Mutating a minibinder against a tea plant receptor

The target is phytosulfokine receptor 1-like isoform X1 from Camellia sinensis.

Target sequence: MSINLPFLEIFDIFDNSLESSVPVGICINSTRIRIIDFAVNHFFGRIPYGFGNCSSLEHLWVGHNFLTGDIPDDIFWLPRLNQFGLRDNRFSGELSSGIGLDVMPPPRP

Starting minibinder: MSKVEKELKELLKFIEELEKEGASELALILSIMIQANIAASEAGTPARVVYRGKTMTPFETAVEVYKEILEEEKKKQ

In silico complex, binder last:
Amino acid sequence: MSINLPFLEIFDIFDNSLESSVPVGICINSTRIRIIDFAVNHFFGRIPYGFGNCSSLEHLWVGHNFLTGDIPDDIFWLPRLNQFGLRDNRFSGELSSGIGLDVMPPPRP
Amino acid sequence: MSKVEKELKELLKFIEELEKEGASELALILSIMIQANIAASEAGTPARVVYRGKTMTPFETAVEVYKEILEEEKKKQ
């Protein structure tokens, strides 16, 4: 049984005190997803490779969590990504150069 | 038992089956949808999913995805 969420467009669980690893599988065959907001939760671990599969992604918010490690490079190749919020985590590396990035969590819309 | 309680039980059982089959990423995503809905109810911070052009709760989305997977499996007999 393979994961396939082709009709997911927005996934916004901002500020819900969730404890989880980052579910990069949300991006498998997800051709429509534009907004992923995990900000202000208790997500832990590294950001895995795989967000590059979310080819339509415009906003990725992961700020104010407990994420560690480096930012995987496939995120920086996303052609439509214009908001990438990662502030206030436990990342070890510097951001790679690439498209325009927001290093602070954005206000909610 | 209410419809919501019945759907929740079915969904939790399905997640257990996914874990046994090694489909851990789908199990994780469905788990997060359930947990986010519970947390949003308790904290009052709305969680929002747009799926098939409709705004839904995370729980509603998890149920919809579950039903779609079941329909897909029937076709593969």

Every structure described here is computed, and every rise, fall or lack of change in affinity is an estimate rather than a measurement.

1. What does I29V/P46T do to the starting binder? Its I29, in helix 2, rests against target I3, L5, G25 and I26, while loop residue P46 makes no lasting contact. Prediction: affinity increases, and this variant becomes the template for further mutations. V29 keeps only target G25 and I26, but the binder's T46 backbone and neighbouring T45 both gain hydrogen bonds to target N16. Removing proline frees a backbone NH and may let the loop settle around N16, though neither mutation is tested alone.

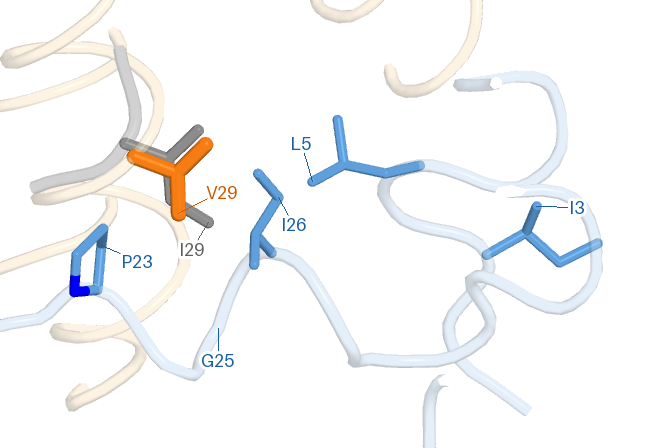
I29V beside target I3, L5, P23, G25 and I26, with the old side chain gray, the new one orange and target residues blue. The close-ups each come from a single predicted structure, whose polar contacts are dashed; the text follows the consensus of the predictions, so the two can differ.

2. How does A23M/Q35E/A43K/V49A fare? Binder A23 (loop) and A43 (helix 2) have no steady partners, Q35 (helix 2) grazes target L18 and E19, and V49 (strand) touches target F11. Prediction: the variant binds more tightly and becomes the template. M23 reaches target M1 and I3, while K43 forms a salt bridge with target D15, hydrogen-bonds to its backbone and to S17, and leans on N16. E35 and A49 make only faint contact, and binder P58 now meets target F11. The wider interface plausibly helps, but no single mutation can take the credit.

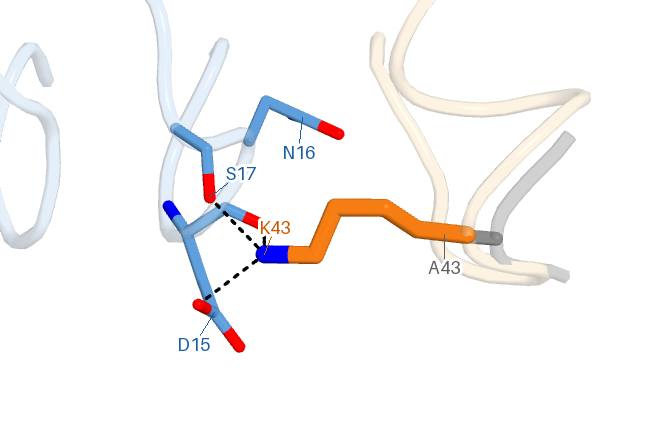
A43K with target D15, N16 and S17.

3. What follows from V29A/A40F in helix 2? V29 touches target G25 and I26, and the A40 backbone hydrogen-bonds to target N16. Prediction: affinity decreases. F40 preserves that bond without adding contacts, A29 loses target I26, and binder I32 and P58 both lose target F11. Alanine may be too small to fill this hydrophobic spot, although the bulky F40 could also contribute.

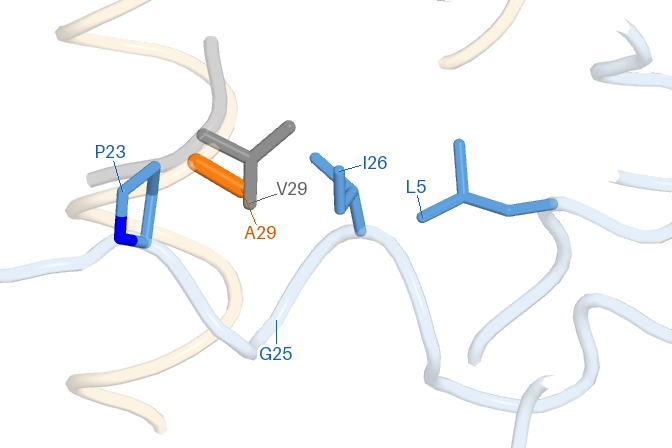
V29A with target L5, P23, G25 and I26.

4. What about E35F/A40I/R48Q/A49K? In helix 2, E35 brushes target L18 and A40 hydrogen-bonds to target N16. In the strand, R48 pairs its backbone with target D12, and A49 lies near target L8, I10 and F11. Prediction: affinity decreases sharply. No reliable bound arrangement emerges, so new contacts cannot be read. One possible cause is the charged K49 beside a hydrophobic patch.

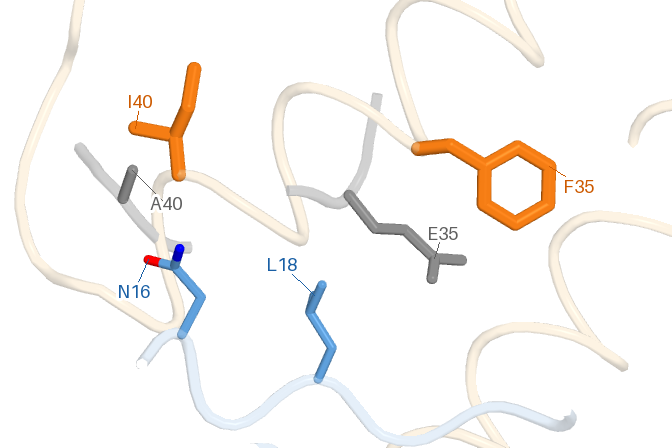
A40I and E35F, overlaid on the template's pose, with target N16 and L18.

5. How does the binder respond to V29W/V50Y/T61L/E68M? V29 contacts target G25 and I26, strand residue V50 pairs with target E9 and I10, and T61 and E68 in helix 3 skim target L8 and F7, respectively. Prediction: it binds more weakly. Y50 keeps the pairing, W29 adds target I3, L5, L8 and P23, L61 meets target L8 and F11, and M68 meets target L5. However, binder M23, I32 and G53 lose their respective links to target I3, F11 and E9. The extra bulk may displace contacts that already fit.

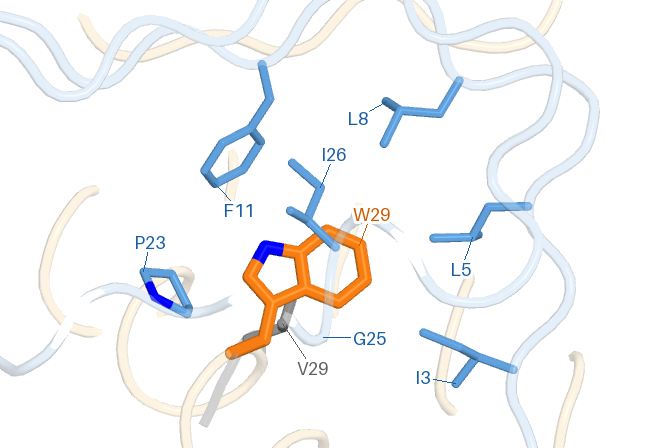
V29W among target I3, L5, L8, F11, P23, G25 and I26.

6. What happens with E21D/A36V/P58K? E21 in helix 1 hardly reaches target M1, A36 in helix 2 sits against target I13, and P58 in helix 3 touches target F11. Prediction: a large decrease in affinity. The binder cannot be placed with confidence, which leaves the cause uncertain. Valine could crowd target I13, or lysine could sit poorly beside the ring of F11.

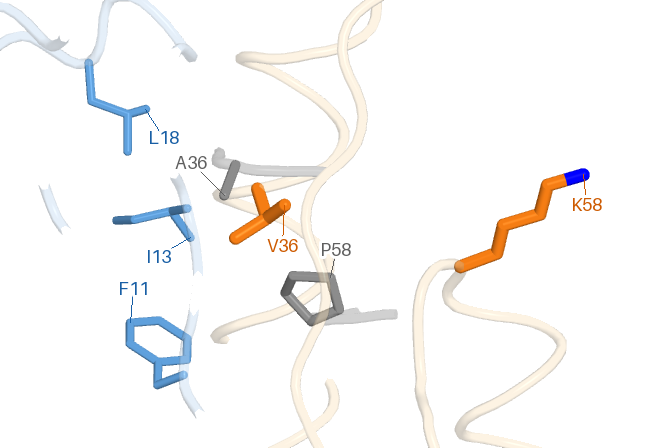
A36V and P58K with target F11, I13 and L18.

7. Where does M23L/A36T/R52L lead? M23 touches target M1 and I3, A36 touches target I13, and loop residue R52 lies against target F7 and pairs with its backbone. Prediction: the variant binds more weakly. L52 retains the F7 contacts and T36 adds target L18, but binder L23 and I69 lose target I3, and binder I32 and P58 lose target F11. Leucine may lack methionine's reach, and a branched residue at 36 may shift the helix.

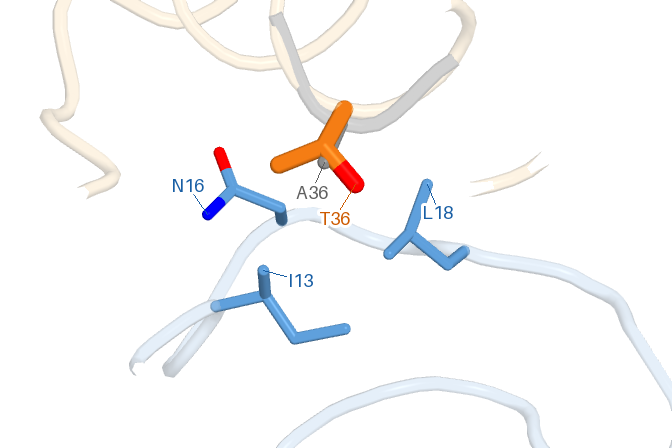
A36T with target I13, N16 and L18.

8. What is the effect of E35Y/E68D? Binder E35 lightly touches target L18, as E68 does target F7. Prediction: affinity is essentially unchanged, and the template stays. Both replacements remain at the fringe of the interface, which probably explains the tolerance. Binder P58 loses target F11 at no evident cost.

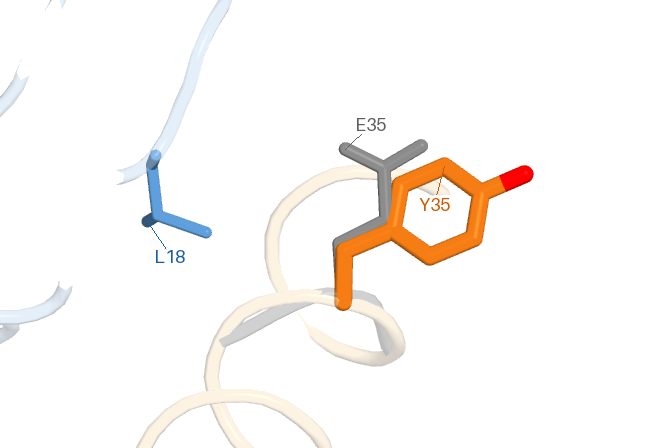
E35Y beside target L18.

9. How does L28H/N37S/V65I compare? In helix 2, L28 lies on target P23 and N37 has no steady partner, while V65 in helix 3 touches target L5. Prediction: affinity increases, making this the new template. H28 keeps target P23, adds contact with S21, and hydrogen-bonds to S20 and the S21 backbone. S37 stays out of contact, I65 keeps target L5, and binder I69 and E73 gain target M1. Histidine seems suited to this spot, offering a ring for the proline and polar atoms for the serines, though the other mutations may share the credit.

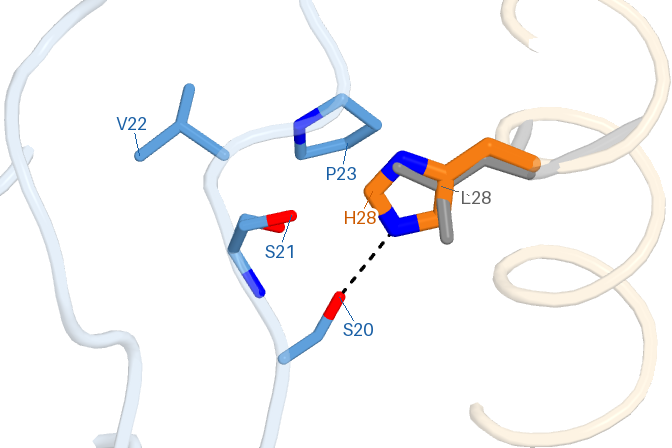
L28H with target S20, S21, V22 and P23.

10. What does H28E/I32R do in helix 2? H28 engages target S20, S21 and P23, and I32 touches target F11 and P23. Prediction: affinity decreases. E28 loses the hydrogen bonds and merely grazes target V22 and P23. R32 hydrogen-bonds to target S20 but gives up F11, and binder A39 and A40 lose target N16. Flexible, charged side chains appear to be poor substitutes against these rings.

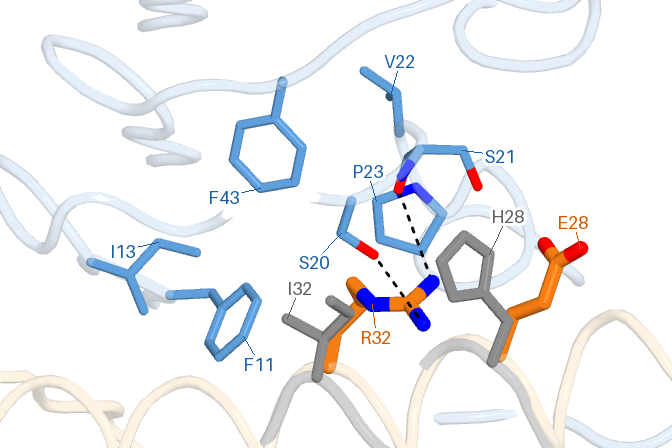
I32R and H28E with target F11, I13, S20, S21, V22, P23 and F43.

11. What comes of E25D/I32V/A47Y/R52Y? In helix 2, E25 touches target I28, and I32 spans target F11 and P23. Loop residues A47 and R52 contact target I13 and F7, respectively. Prediction: the variant binds far more weakly. D25 and Y52 keep their partners, but V32 loses target F11, Y47 loses target I13, and binder T46 no longer hydrogen-bonds to target N16. Valine may be too short at 32, and tyrosine too large for the loop at 47.

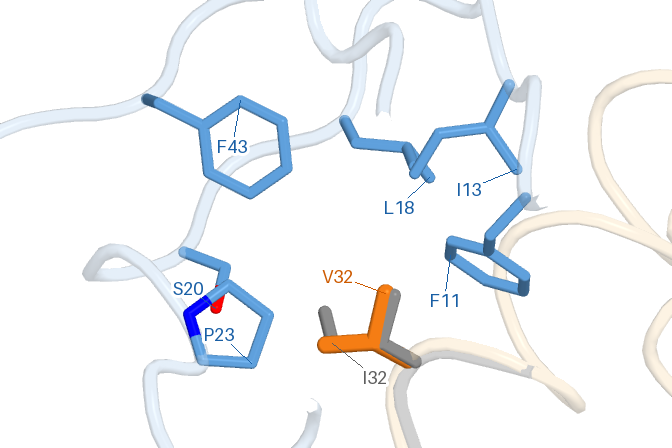
I32V with target F11, I13, L18, S20, P23 and F43.

12. How about L26I/A39K, both in helix 2? L26 touches target I3, and A39 touches target N16. Prediction: affinity holds about steady, and the template is retained. Both contacts persist, I26 adds target I28, and binder E35 and A36 settle against target L18. The contacts do not explain why these additions bring no gain.

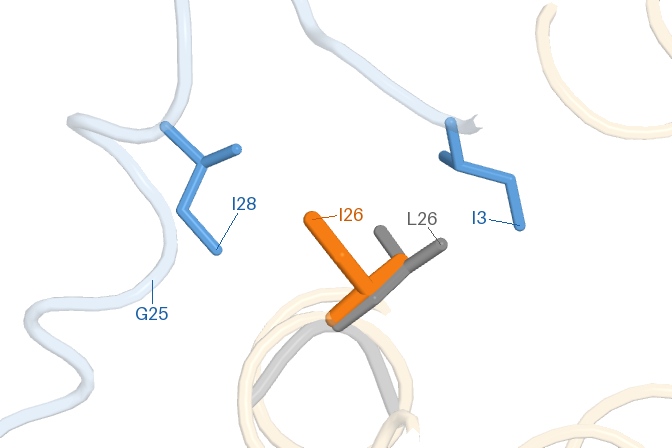
L26I with target I3, G25 and I28.

13. What does E35Q/K43R/E73Q bring? E35 skims target L18, K43 engages target D15, N16 and S17, and E73 in helix 3 touches target M1. Prediction: no appreciable change in affinity, so the template stands. R43 reproduces lysine's salt bridge and hydrogen bonds, Q35 remains peripheral, and Q73 eases away from target M1. These conservative swaps probably leave the interface much as it was.

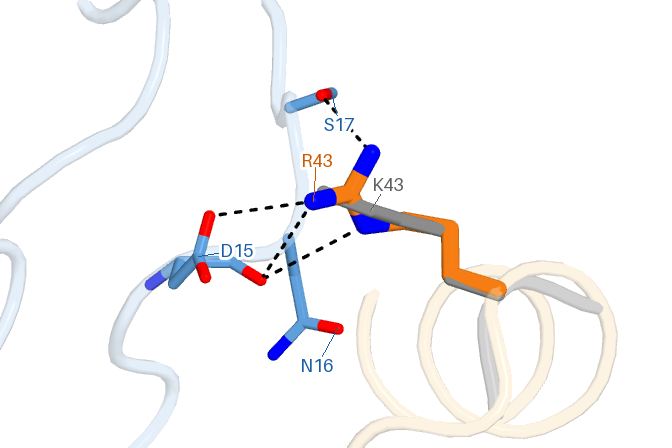
K43R with target D15, N16 and S17.

14. How does E25V/K43Q/R52F/T61R turn out? E25 touches target I28, K43 engages target D15 through S17, R52 pairs with target F7, and T61 brushes target L8. Prediction: affinity decreases steeply. With no trustworthy pose, the cause remains open. Glutamine cannot form the salt bridge, but a large, charged arginine near target L8 could matter more.

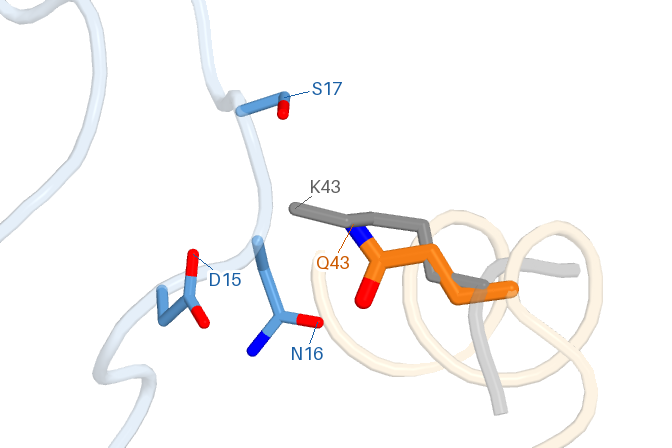
K43Q, overlaid on the template's pose, with target D15, N16 and S17.

15. What results from V29Q/R48K/R52K/P58G? V29 touches target G25 and I26, R48 and R52 pair with the target backbone at D12 and F7, and P58 meets target F11. Prediction: the variant binds more weakly. Q29 and both lysines keep those contacts, while G58 loses target F11. That contact also disappears harmlessly in variant 8, so likelier causes are a polar glutamine against target I26 or a flexible glycine loosening helix 3.

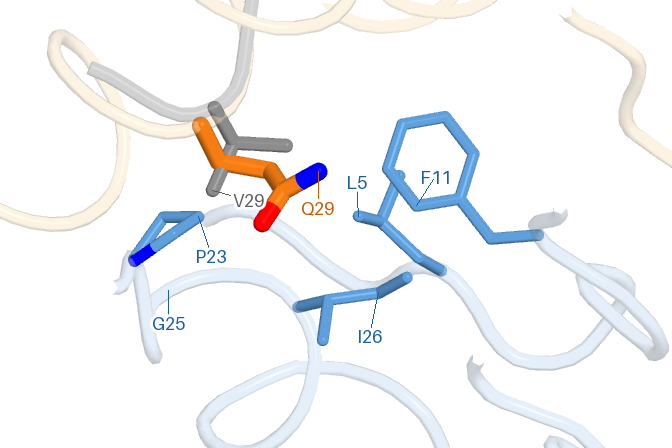
V29Q with target L5, F11, P23, G25 and I26.

16. What happens with K43N/R48K? K43 makes its salt bridge to target D15 and also contacts N16 and S17, while R48 pairs with the backbone of target D12. Prediction: affinity stays about the same, and the template is kept. K48 preserves the pairing, but N43 only grazes target N16 and S17. The salt bridge therefore seems dispensable, suggesting that it is not the main reason for either the gain in variant 2 or the drop in variant 14.

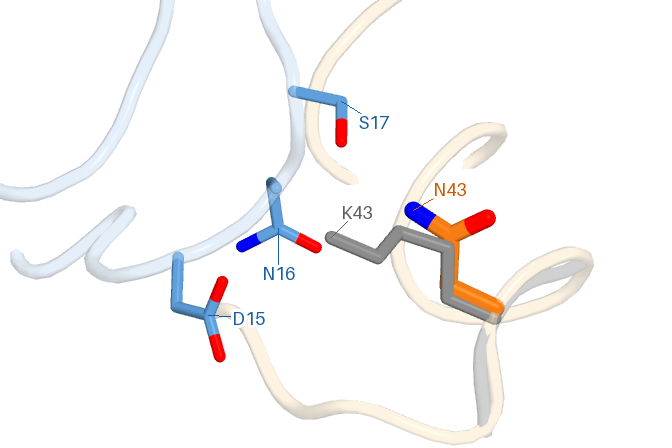
K43N with target D15, N16 and S17.

The best design is variant 9, which carries A23M/L28H/I29V/Q35E/N37S/A43K/P46T/V49A/V65I. It is predicted to bind far more tightly than the starting binder, with a confidently modelled interface.

Final sequence: MSKVEKELKELLKFIEELEKEGMSELAHVLSIMIEASIAASEKGTTARAVYRGKTMTPFETAVEIYKEILEEEKKKQ

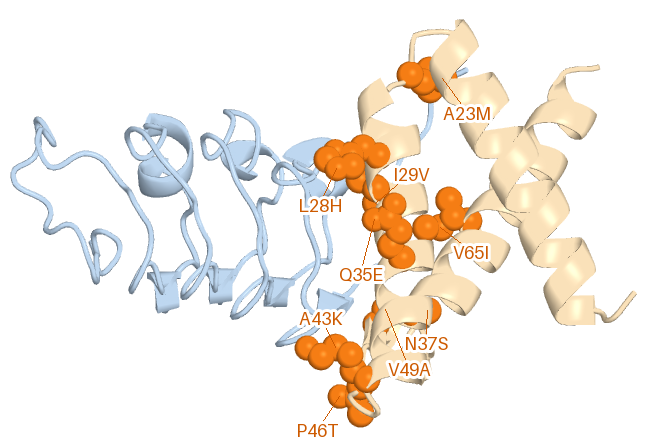
The final complex, with the target pale blue, the binder pale orange and side chains that differ from the start as orange spheres.

Against this target, the predictions favor closely fitted hydrophobic side chains along helix 2: V29 on target G25 and I26, I32 and M33 on target F11, and a small A36 on target I13, joined there by loop residue A47. Binder M23, L26, I65 and I69 cover the target's M1, I3 and L5.

They also favor hydrogen bonds around that core, from H28 to target S20 and S21, and from T45 and T46 to target N16. Binder positions 48, 50 and 52 pair with the target through their backbones, and that pairing survives several side-chain swaps. Positions 35, 39 and 43 allow some variety.

The changes to avoid, judging from variants that each combine several mutations, are a tiny, bulky or polar residue at 29, a shorter or charged one at 32, larger ones at 36 and 47, glutamate at 28, positive charge at 49 or 61, and replacement of P58. Extra contacts alone do not reliably raise predicted affinity.